Interviewer: The target is the transcriptional regulatory protein DegU from Actinomadura macrotermitis, possibly just one domain of it, and the binder is a nanobody.

Target sequence: MSSVGETVRTRSDSVSLPGSQAIWTEHVGRVHLLSTREVQVFTKLGEGYSNRLIARQFGIAERTVKTHVAQIMSKLGVDSRLQAGLVSVLHRLLNEGAIDDGCR

Starting nanobody: EVQLVESGGGLVQPGGSLRLSCAASGFHFQLYAMSWVRQAPGKGLEWVSYIGYDGSSTNYADSVKGRFTISRDNSKNTLYLQMNSLRAEDTASYYCARKKIGRGGYDVWGQGTLVTVSS

Predicted structure:
């Protein structure tokens, strides 16, 4: 409910977080589906690396990086390399958004 | 299954050193910031140190700055706390904790490892 001004009164489906925030949360929630190598590539996408630089850094062919990017896109449910990179940035920001003083 | 397991605690004299380890499994360790948190006997939880996902960002509680060093090895899924110049007030159970996605706090905790600093 929102948060939420929106209770049960408006819309049938819980398009319940209307707009991009619900979709964005969903994409971030799928990161656990990535393999170890895909997570390594995914991290570099969020750091702004080109496929060529990723390939050089990992010592693999650029076409292999493109295959990993395609698999990342499929698993995350996004439509572009740019969107995959944005999911990577968002995951990091949501995880590291503030200095955590923990148990206070 | 997501799991954190601490080890390396024990009895040590004041001025001594210990290195704690935390083995992570069941999740992509390299995507998560981590912390060490301690609990002295009869006291509440006290945050000790934080490390970002790639090890480039670290922070320490004032009580441990200069004596403790947090580090991680993402290839081994392991978090470390090097504790030097130990004092009696460092006696506590030490927990590693995974920073959750979103607003503050931790969603996975280890069982803890006991450090006793006593002459």
């Amino acid at each position: 409910m929102s948060s939420v001004g929106e209770t049960v009164r408006t819309r049938s489906d819980s398009v319940s977080l209307p707009g991009s925030q619900a979709i964005w949360t969903e994409h971030v929630g799928r990161v656990h589906l990535l393999s170890t190598r895909e997570v390594q590539v995914f991290t570099k996408l969020g750091e702004g690396y080109s496929n060529r630089l990723i390939a050089r850094q990992f010592g693999i062919a650029e076409r292999t990086v493109k295959t990993h990017v395609a698999q990342i896109m499929s698993k995350l449910g996004v439509d572009s390399r740019l969107q995959a990179g944005l999911v990577s940035v968002l995951h990091r920001l949501l995880n590291e958004g503030a200095i955590d003083d923990g148990c206070r | 299954e997501v799991q954190l397991v601490e080890s390396g605690g024990g009895l040590v004299q004041p001025g001594g050193s210990l290195r704690l380890s935390c083995a992570a499994s069941g999740f992509h360790f390299q995507l998560y910031a981590m912390s060490w948190v301690r609990q002295a006997p009869g006291k509440g939880l006290e945050w000790v140190s934080y490390i970002g996902y790639d090890g480039s960002s670290t922070n320490y509680a004032d009580s441990v700055k200069g004596r403790f060093t947090i580090s991680r090895d993402n290839s081994k899924n392991t978090l470390y706390l090097q504790m030097n110049s130990l004092r009696a007030e460092d006696t506590a159970s030490y927990y590693c904790a995974r920073k959750k996605i979103g607003r503050g706090g931790y969603d996975v905790w280890g069982q803890g490892t006991l450090v006793t600093v006593s002459s």

Where is the site?

Designer: It is mostly helical, formed by target residues between V28 and T43 and between H91 and E96, with nearby loops. Numbering runs sequentially along each chain, not by an antibody scheme. Structures and outcomes are computed, not measured: binding changes express how a prediction model rates each variant's interface.

Interviewer: The first step is A33->N, in CDR1. How does it fare?

Designer: It is expected to hurt badly. The alanine lies against target E96 while its backbone hydrogen-bonds to target N95. With asparagine, the nanobody cannot be placed reliably, perhaps because there is little room for a larger side chain.

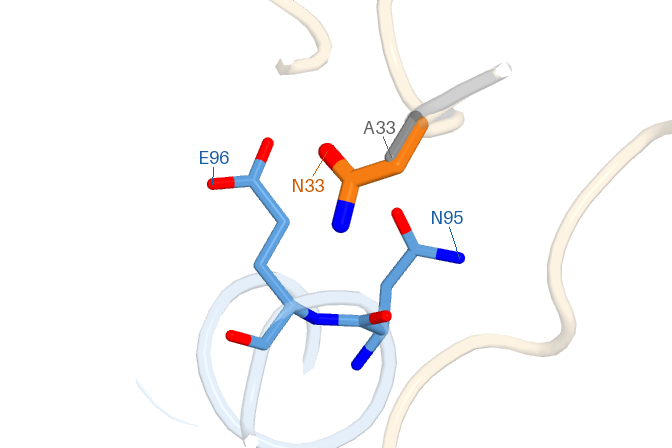
A33->N laid onto the parent's pose near target N95 and E96, with the old side chain gray, the new one orange and target residues blue. Throughout, dashed lines are the polar contacts of just the one model drawn; a bond that most other predictions lack is treated as absent in the text.

Interviewer: What about Y53->T, in CDR2?

Designer: It ranks higher and becomes the parent for the next mutation. Tyrosine hydrogen-bonds to target E47 and R92 and rests on R92. Threonine gives up E47 but keeps a hydrogen bond to R92 and the backbone bond to target E96, and its side chain now touches and hydrogen-bonds to E96 too.

The pose shifts: binder D54 gains a salt bridge with target R92, and binder H28 meets target S35. Binder A33 loses its packing on E96, and binder K100 its backbone bond to target N95. A short hydroxyl side chain plausibly lets CDR2 settle closer to this charged patch.

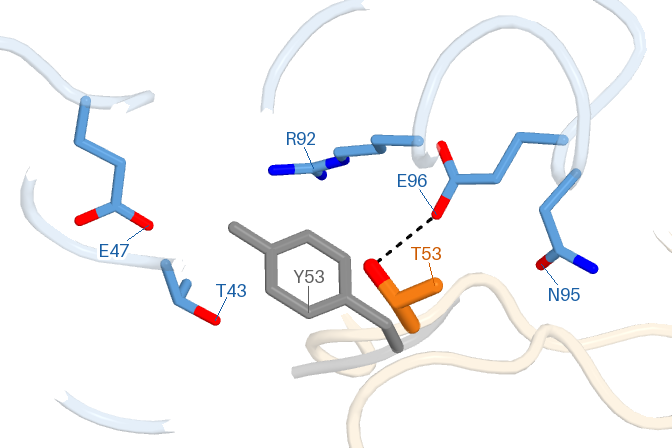
Y53->T with target T43, E47, R92, N95 and E96.

Interviewer: And Y32->F, in CDR1?

Designer: It is predicted to be harmless but no gain, so the parent keeps tyrosine. Either ring only grazes target H91 and N95, and the hydroxyl appears dispensable.

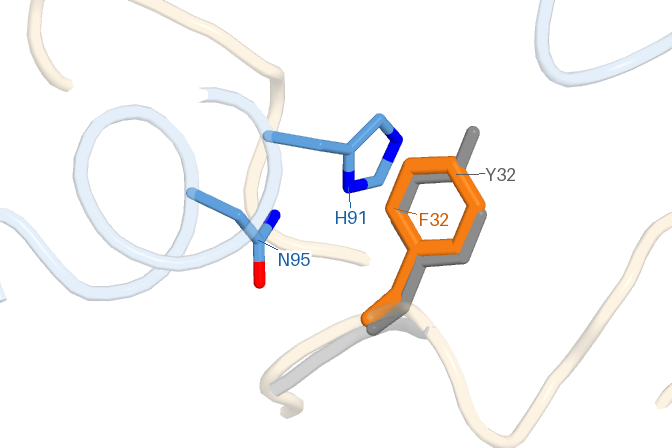
Y32->F beside target H91 and N95.

Interviewer: How does S56->D in CDR2 compare?

Designer: It comes out behind in the prediction. Serine brushes target R92, whereas aspartate finds no lasting partner, despite its complementary charge. Binder R103 gains packing and a salt bridge with target D100, but that evidently does not compensate.

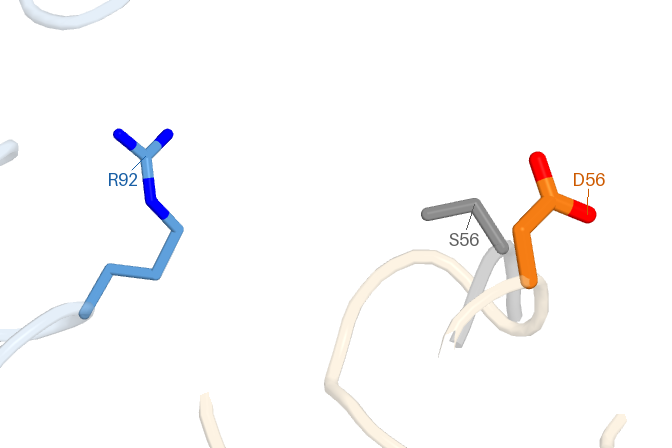
S56->D with target R92.

Interviewer: What happens with H28->W, in CDR1?

Designer: It ranks far lower. Histidine sits against target S35 and V39 and hydrogen-bonds to the backbone of target L34. Tryptophan leaves the binding arrangement uncertain. Its larger ring probably cannot fit while supplying the same bond.

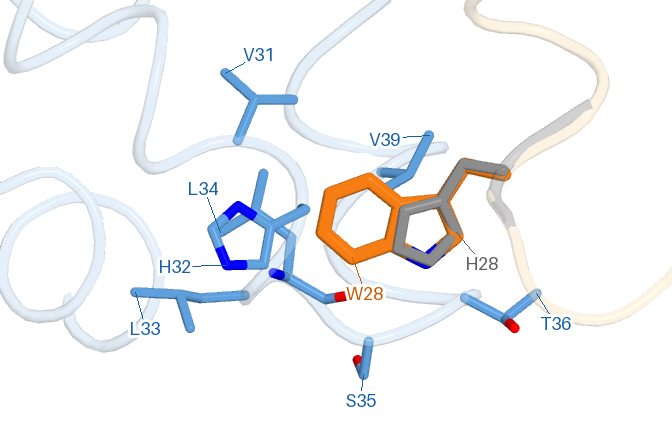
H28->W laid onto the parent's pose, with target V31 through T36 and V39.

Interviewer: Back in CDR2, what does T53->I do?

Designer: It is expected to reduce affinity sharply. Isoleucine keeps the backbone bond to target E96 and lies against target H91, R92 and N95, but has no hydroxyl for threonine's side-chain bonds to R92 and E96.

As the nanobody moves, its L31 and Y50 gain contacts, but its A33 and K99 lose their backbone bonds to target N95, and its I101 leaves target L34. I infer that this position needs hydrogen bonding, which tyrosine also offers, more than hydrophobic surface.

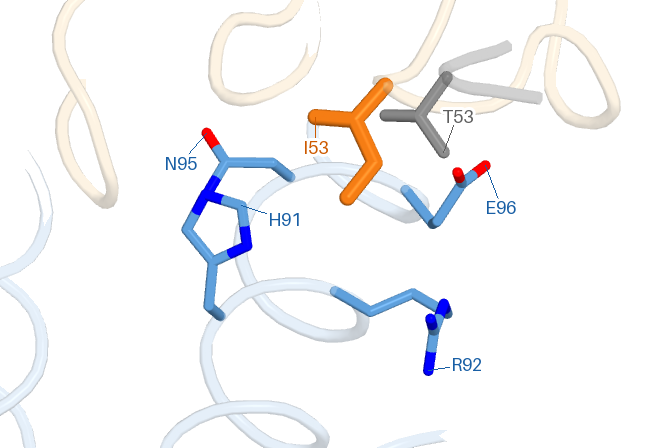
T53->I among target H91, R92, N95 and E96.

Interviewer: The next step reverses a charge in CDR3: K100->E.

Designer: That is predicted to be very harmful. Lysine only skims target L94 and N95, and glutamate skims N95 alone. The pose changes, and binder K99 gains a hydrogen bond to the backbone of target A98. These contacts do not explain so large a drop.

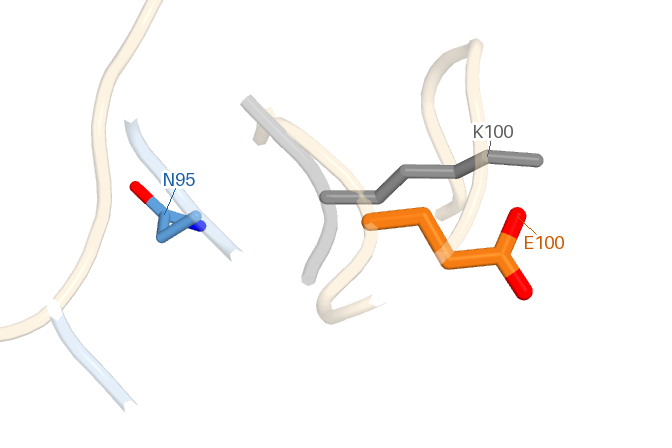
K100->E near target N95.

Interviewer: What about Y32->V, in CDR1?

Designer: It falls far behind in the prediction. Tyrosine has only light contact with target H91 and N95, yet valine yields no dependable complex. Since phenylalanine is tolerated, the ring may support the shape of the nanobody's own loops.

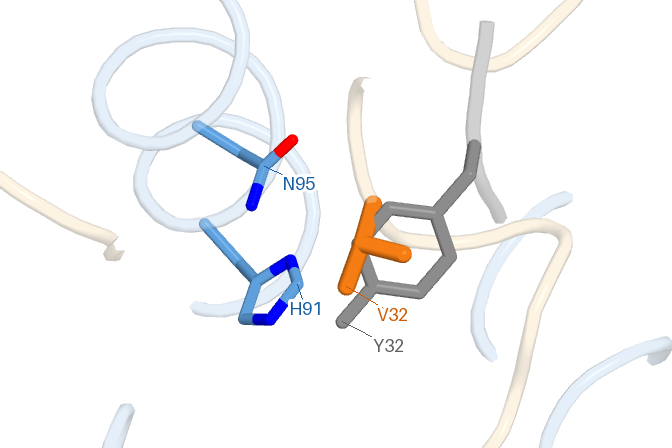
Y32->V with target H91 and N95.

Interviewer: And next door, L31->Q?

Designer: It is expected to hurt greatly. Leucine spans target V39 and H91, linking the two stretches of the site. With glutamine, no convincing placement emerges. A polar amide is probably a poor substitute for hydrocarbon against a valine and a histidine ring.

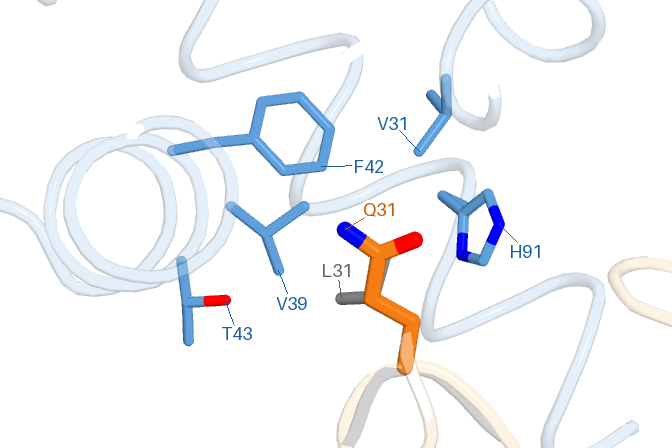
L31->Q laid onto the parent's pose, with target V31, V39, F42, T43 and H91.

Interviewer: How does A33->V fare in the same loop?

Designer: It ranks much lower. Alanine's backbone bonds to target N95, while the valine variant has no trustworthy pose. With both a polar and a hydrophobic replacement faring badly, size looks like the shared problem.

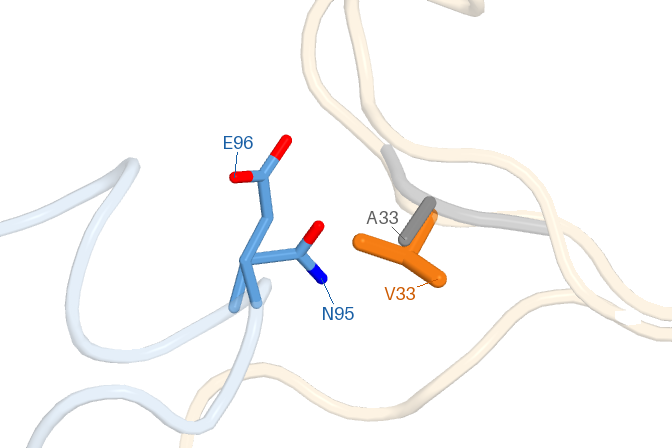
A33->V laid onto the parent's pose beside target N95 and E96.

Interviewer: What does G102->V do in CDR3?

Designer: It is predicted to be strongly harmful. Glycine makes a backbone-to-backbone hydrogen bond with target L94. Valine instead meets target T25 and V28 in a shifted pose. Binder H28 and L31 gain contacts, but binder A33 loses its bond to target N95, and binder T53 its bonds to target E96. Glycine's small size or flexibility may be what lets the backbones meet.

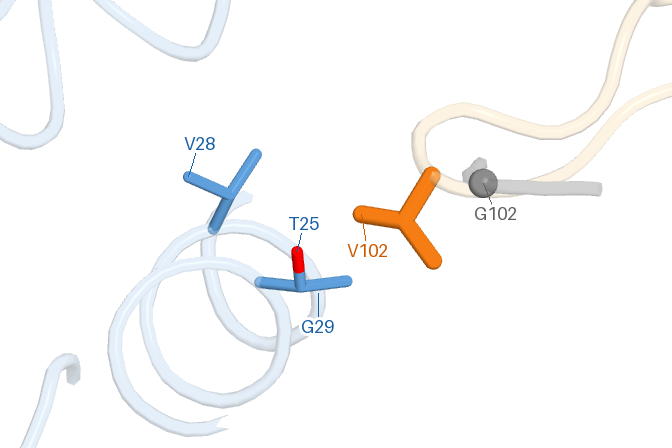
G102->V with target T25, V28 and G29, the parent laid onto the new pose.

Interviewer: Next is Q30->K, in CDR1.

Designer: It comes out far behind in the prediction. Glutamine rests on target V39, and with lysine the model cannot settle on a complex. A charge may be unwelcome beside that hydrophobic side chain.

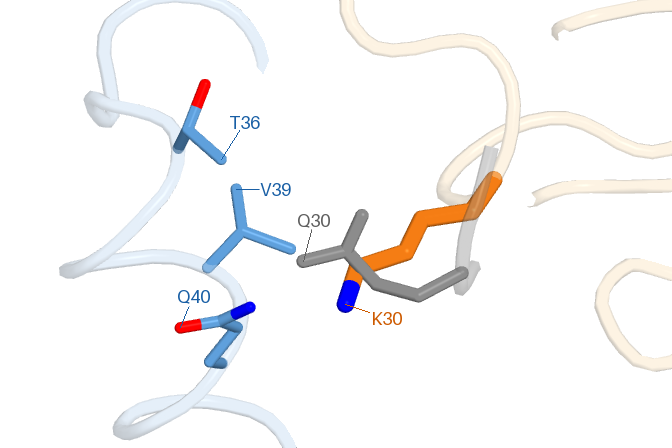
Q30->K near target T36, V39 and Q40.

Interviewer: And the opposite charge, Q30->E?

Designer: That too is expected to reduce affinity greatly. Glutamate has nearly the shape of the glutamine lying on target V39, yet its placement is unreliable. Together, these mutations suggest that charge of either sign is the trouble.

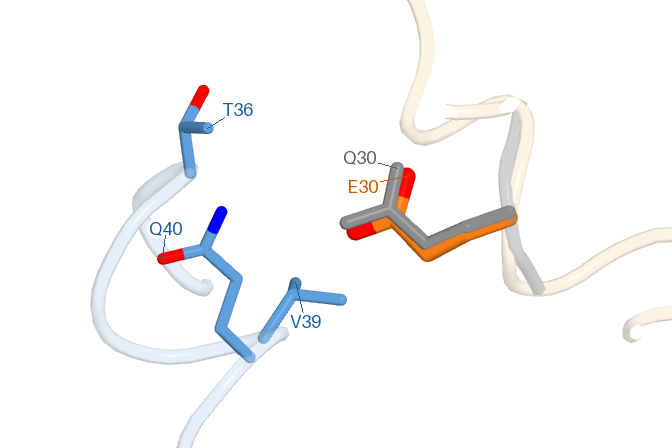
Q30->E laid onto the parent's pose near target T36, V39 and Q40.

Interviewer: What about Y32->H?

Designer: It ranks far lower. Histidine keeps a faint touch on target N95 but not on target H91, the pose moves, and binder K99's backbone loses its bond to N95. Aromaticity alone seems insufficient: the position appears to prefer the larger, less polar ring of tyrosine or phenylalanine.

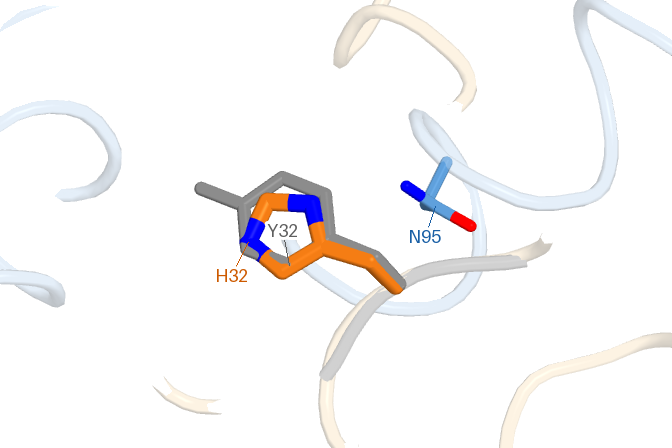
Y32->H with target N95, the parent laid onto the new pose.

Interviewer: And the same exchange in CDR2, Y50->H?

Designer: It is expected to hurt severely. Tyrosine just reaches target E96, and histidine holds no consistent contact. Elsewhere, binder H28 leaves target S35, binder T53 loses its backbone bond to E96, and binder D54 loses its salt bridge with target R92. The tyrosine may help position the rest of CDR2.

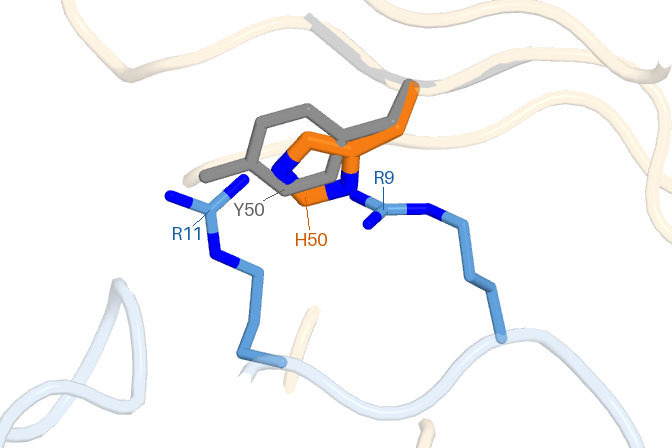
Y50->H with target R9 and R11, the parent laid onto the new pose.

Interviewer: How does I101->L in CDR3 compare?

Designer: It is expected to enhance affinity, and it joins T53 in the new parent. Both side chains nestle against target H91, L94 and N95. The pose adjusts so that binder Y32 now presses on H91, while binder H28 loses target S35. Leucine branches farther from the backbone and may fit this surface better, though its unchanged partners leave the reason open.

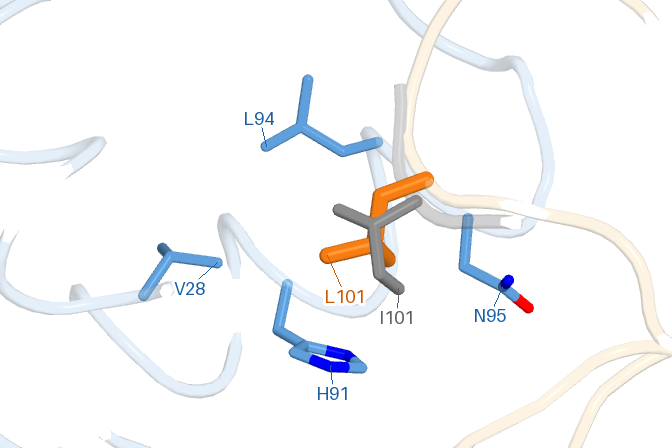
I101->L among target V28, H91, L94 and N95.

Interviewer: On that parent, what does G52->L do in CDR2?

Designer: It ranks lower. Glycine scarcely meets target E96, and leucine makes fuller contact with it, but the pose shifts and binder D54 loses its salt bridge with target R92. Hydrophobic bulk beside a carboxylate seems a poor trade for that pairing.

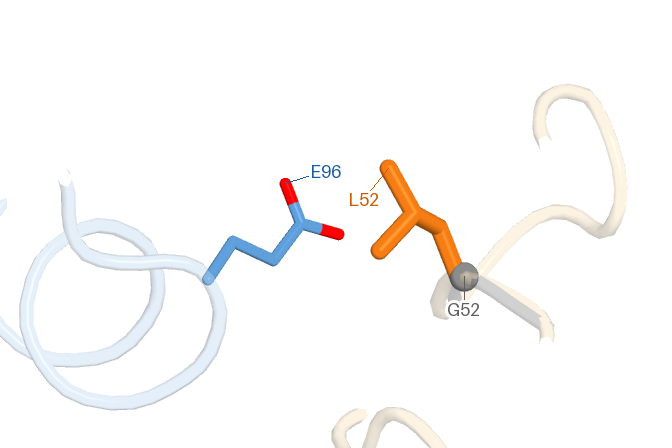
G52->L with target E96, the parent laid onto the new pose.

Interviewer: What about Q30->T, in CDR1?

Designer: It comes out about level in the prediction, so glutamine stays. The pose shifts and threonine only brushes target V39. Glutamine's closer packing there appears optional, which fits the idea that staying neutral matters more.

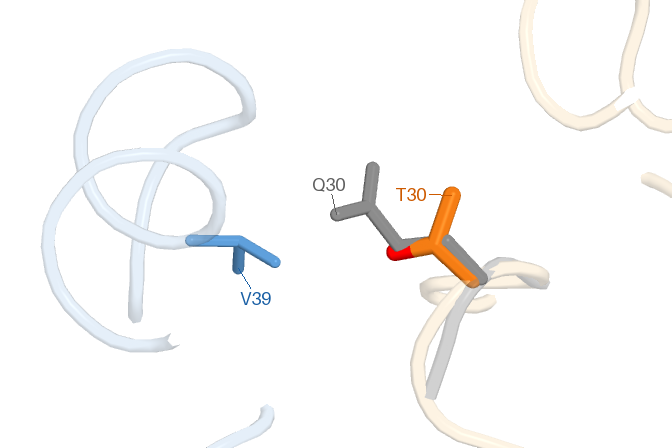
Q30->T with target V39, the parent laid onto the new pose.

Interviewer: And Y106->P, in CDR3?

Designer: It is predicted to be highly harmful. Tyrosine makes glancing contact with target R104, and proline has no stable partner. That small loss hardly explains the outcome. Proline restricts the backbone and removes its amide hydrogen, so it may distort the loop.

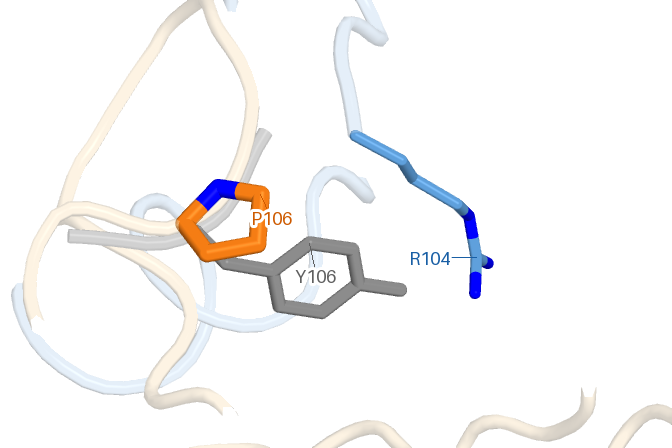
Y106->P near target R104.

Interviewer: Which design is best overall?

Designer: The one carrying Y53->T and I101->L. It ranks far higher than the start, and its interface is predicted with confidence.

Its sequence is: EVQLVESGGGLVQPGGSLRLSCAASGFHFQLYAMSWVRQAPGKGLEWVSYIGTDGSSTNYADSVKGRFTISRDNSKNTLYLQMNSLRAEDTASYYCARKKLGRGGYDVWGQGTLVTVSS

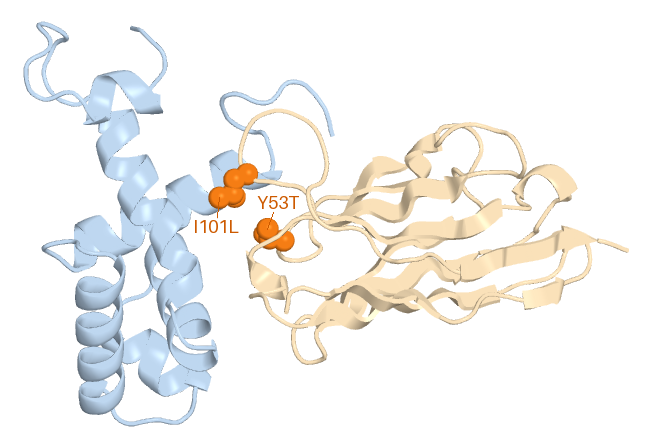
The whole final complex, with the target pale blue, the nanobody pale orange and the side chains from Y53->T and I101->L as orange spheres.

Interviewer: So what does this target want from a binder?

Designer: The predictions favor a close backbone approach around target L94 and N95. Binder A33 and K99 bond through their backbones to N95, and binder G102 to L94, so positions 33 and 102 are best kept small. Beside them, leucine at 101 is preferred over isoleucine for covering target H91, L94 and N95.

At target R92 and E96, they favor polar partners: a short hydroxyl side chain at binder 53, with binder D54 supplying the salt bridge. In CDR1, they favor histidine at 28 for the backbone of target L34, hydrophobic leucine at 31 between target V39 and H91, and a neutral residue at 30. Tyrosine or phenylalanine suits binder 32, and tyrosine suits binder 50, which rests on target R104 in the final model.

On the binder, they argue against added bulk at 28, 33, 52 or 102, charge at 30, a purely hydrophobic side chain at 53, acids at 56 or 100, and proline at 106. Several of those positions hardly touch the target, so light contact is no assurance that a residue is free to change.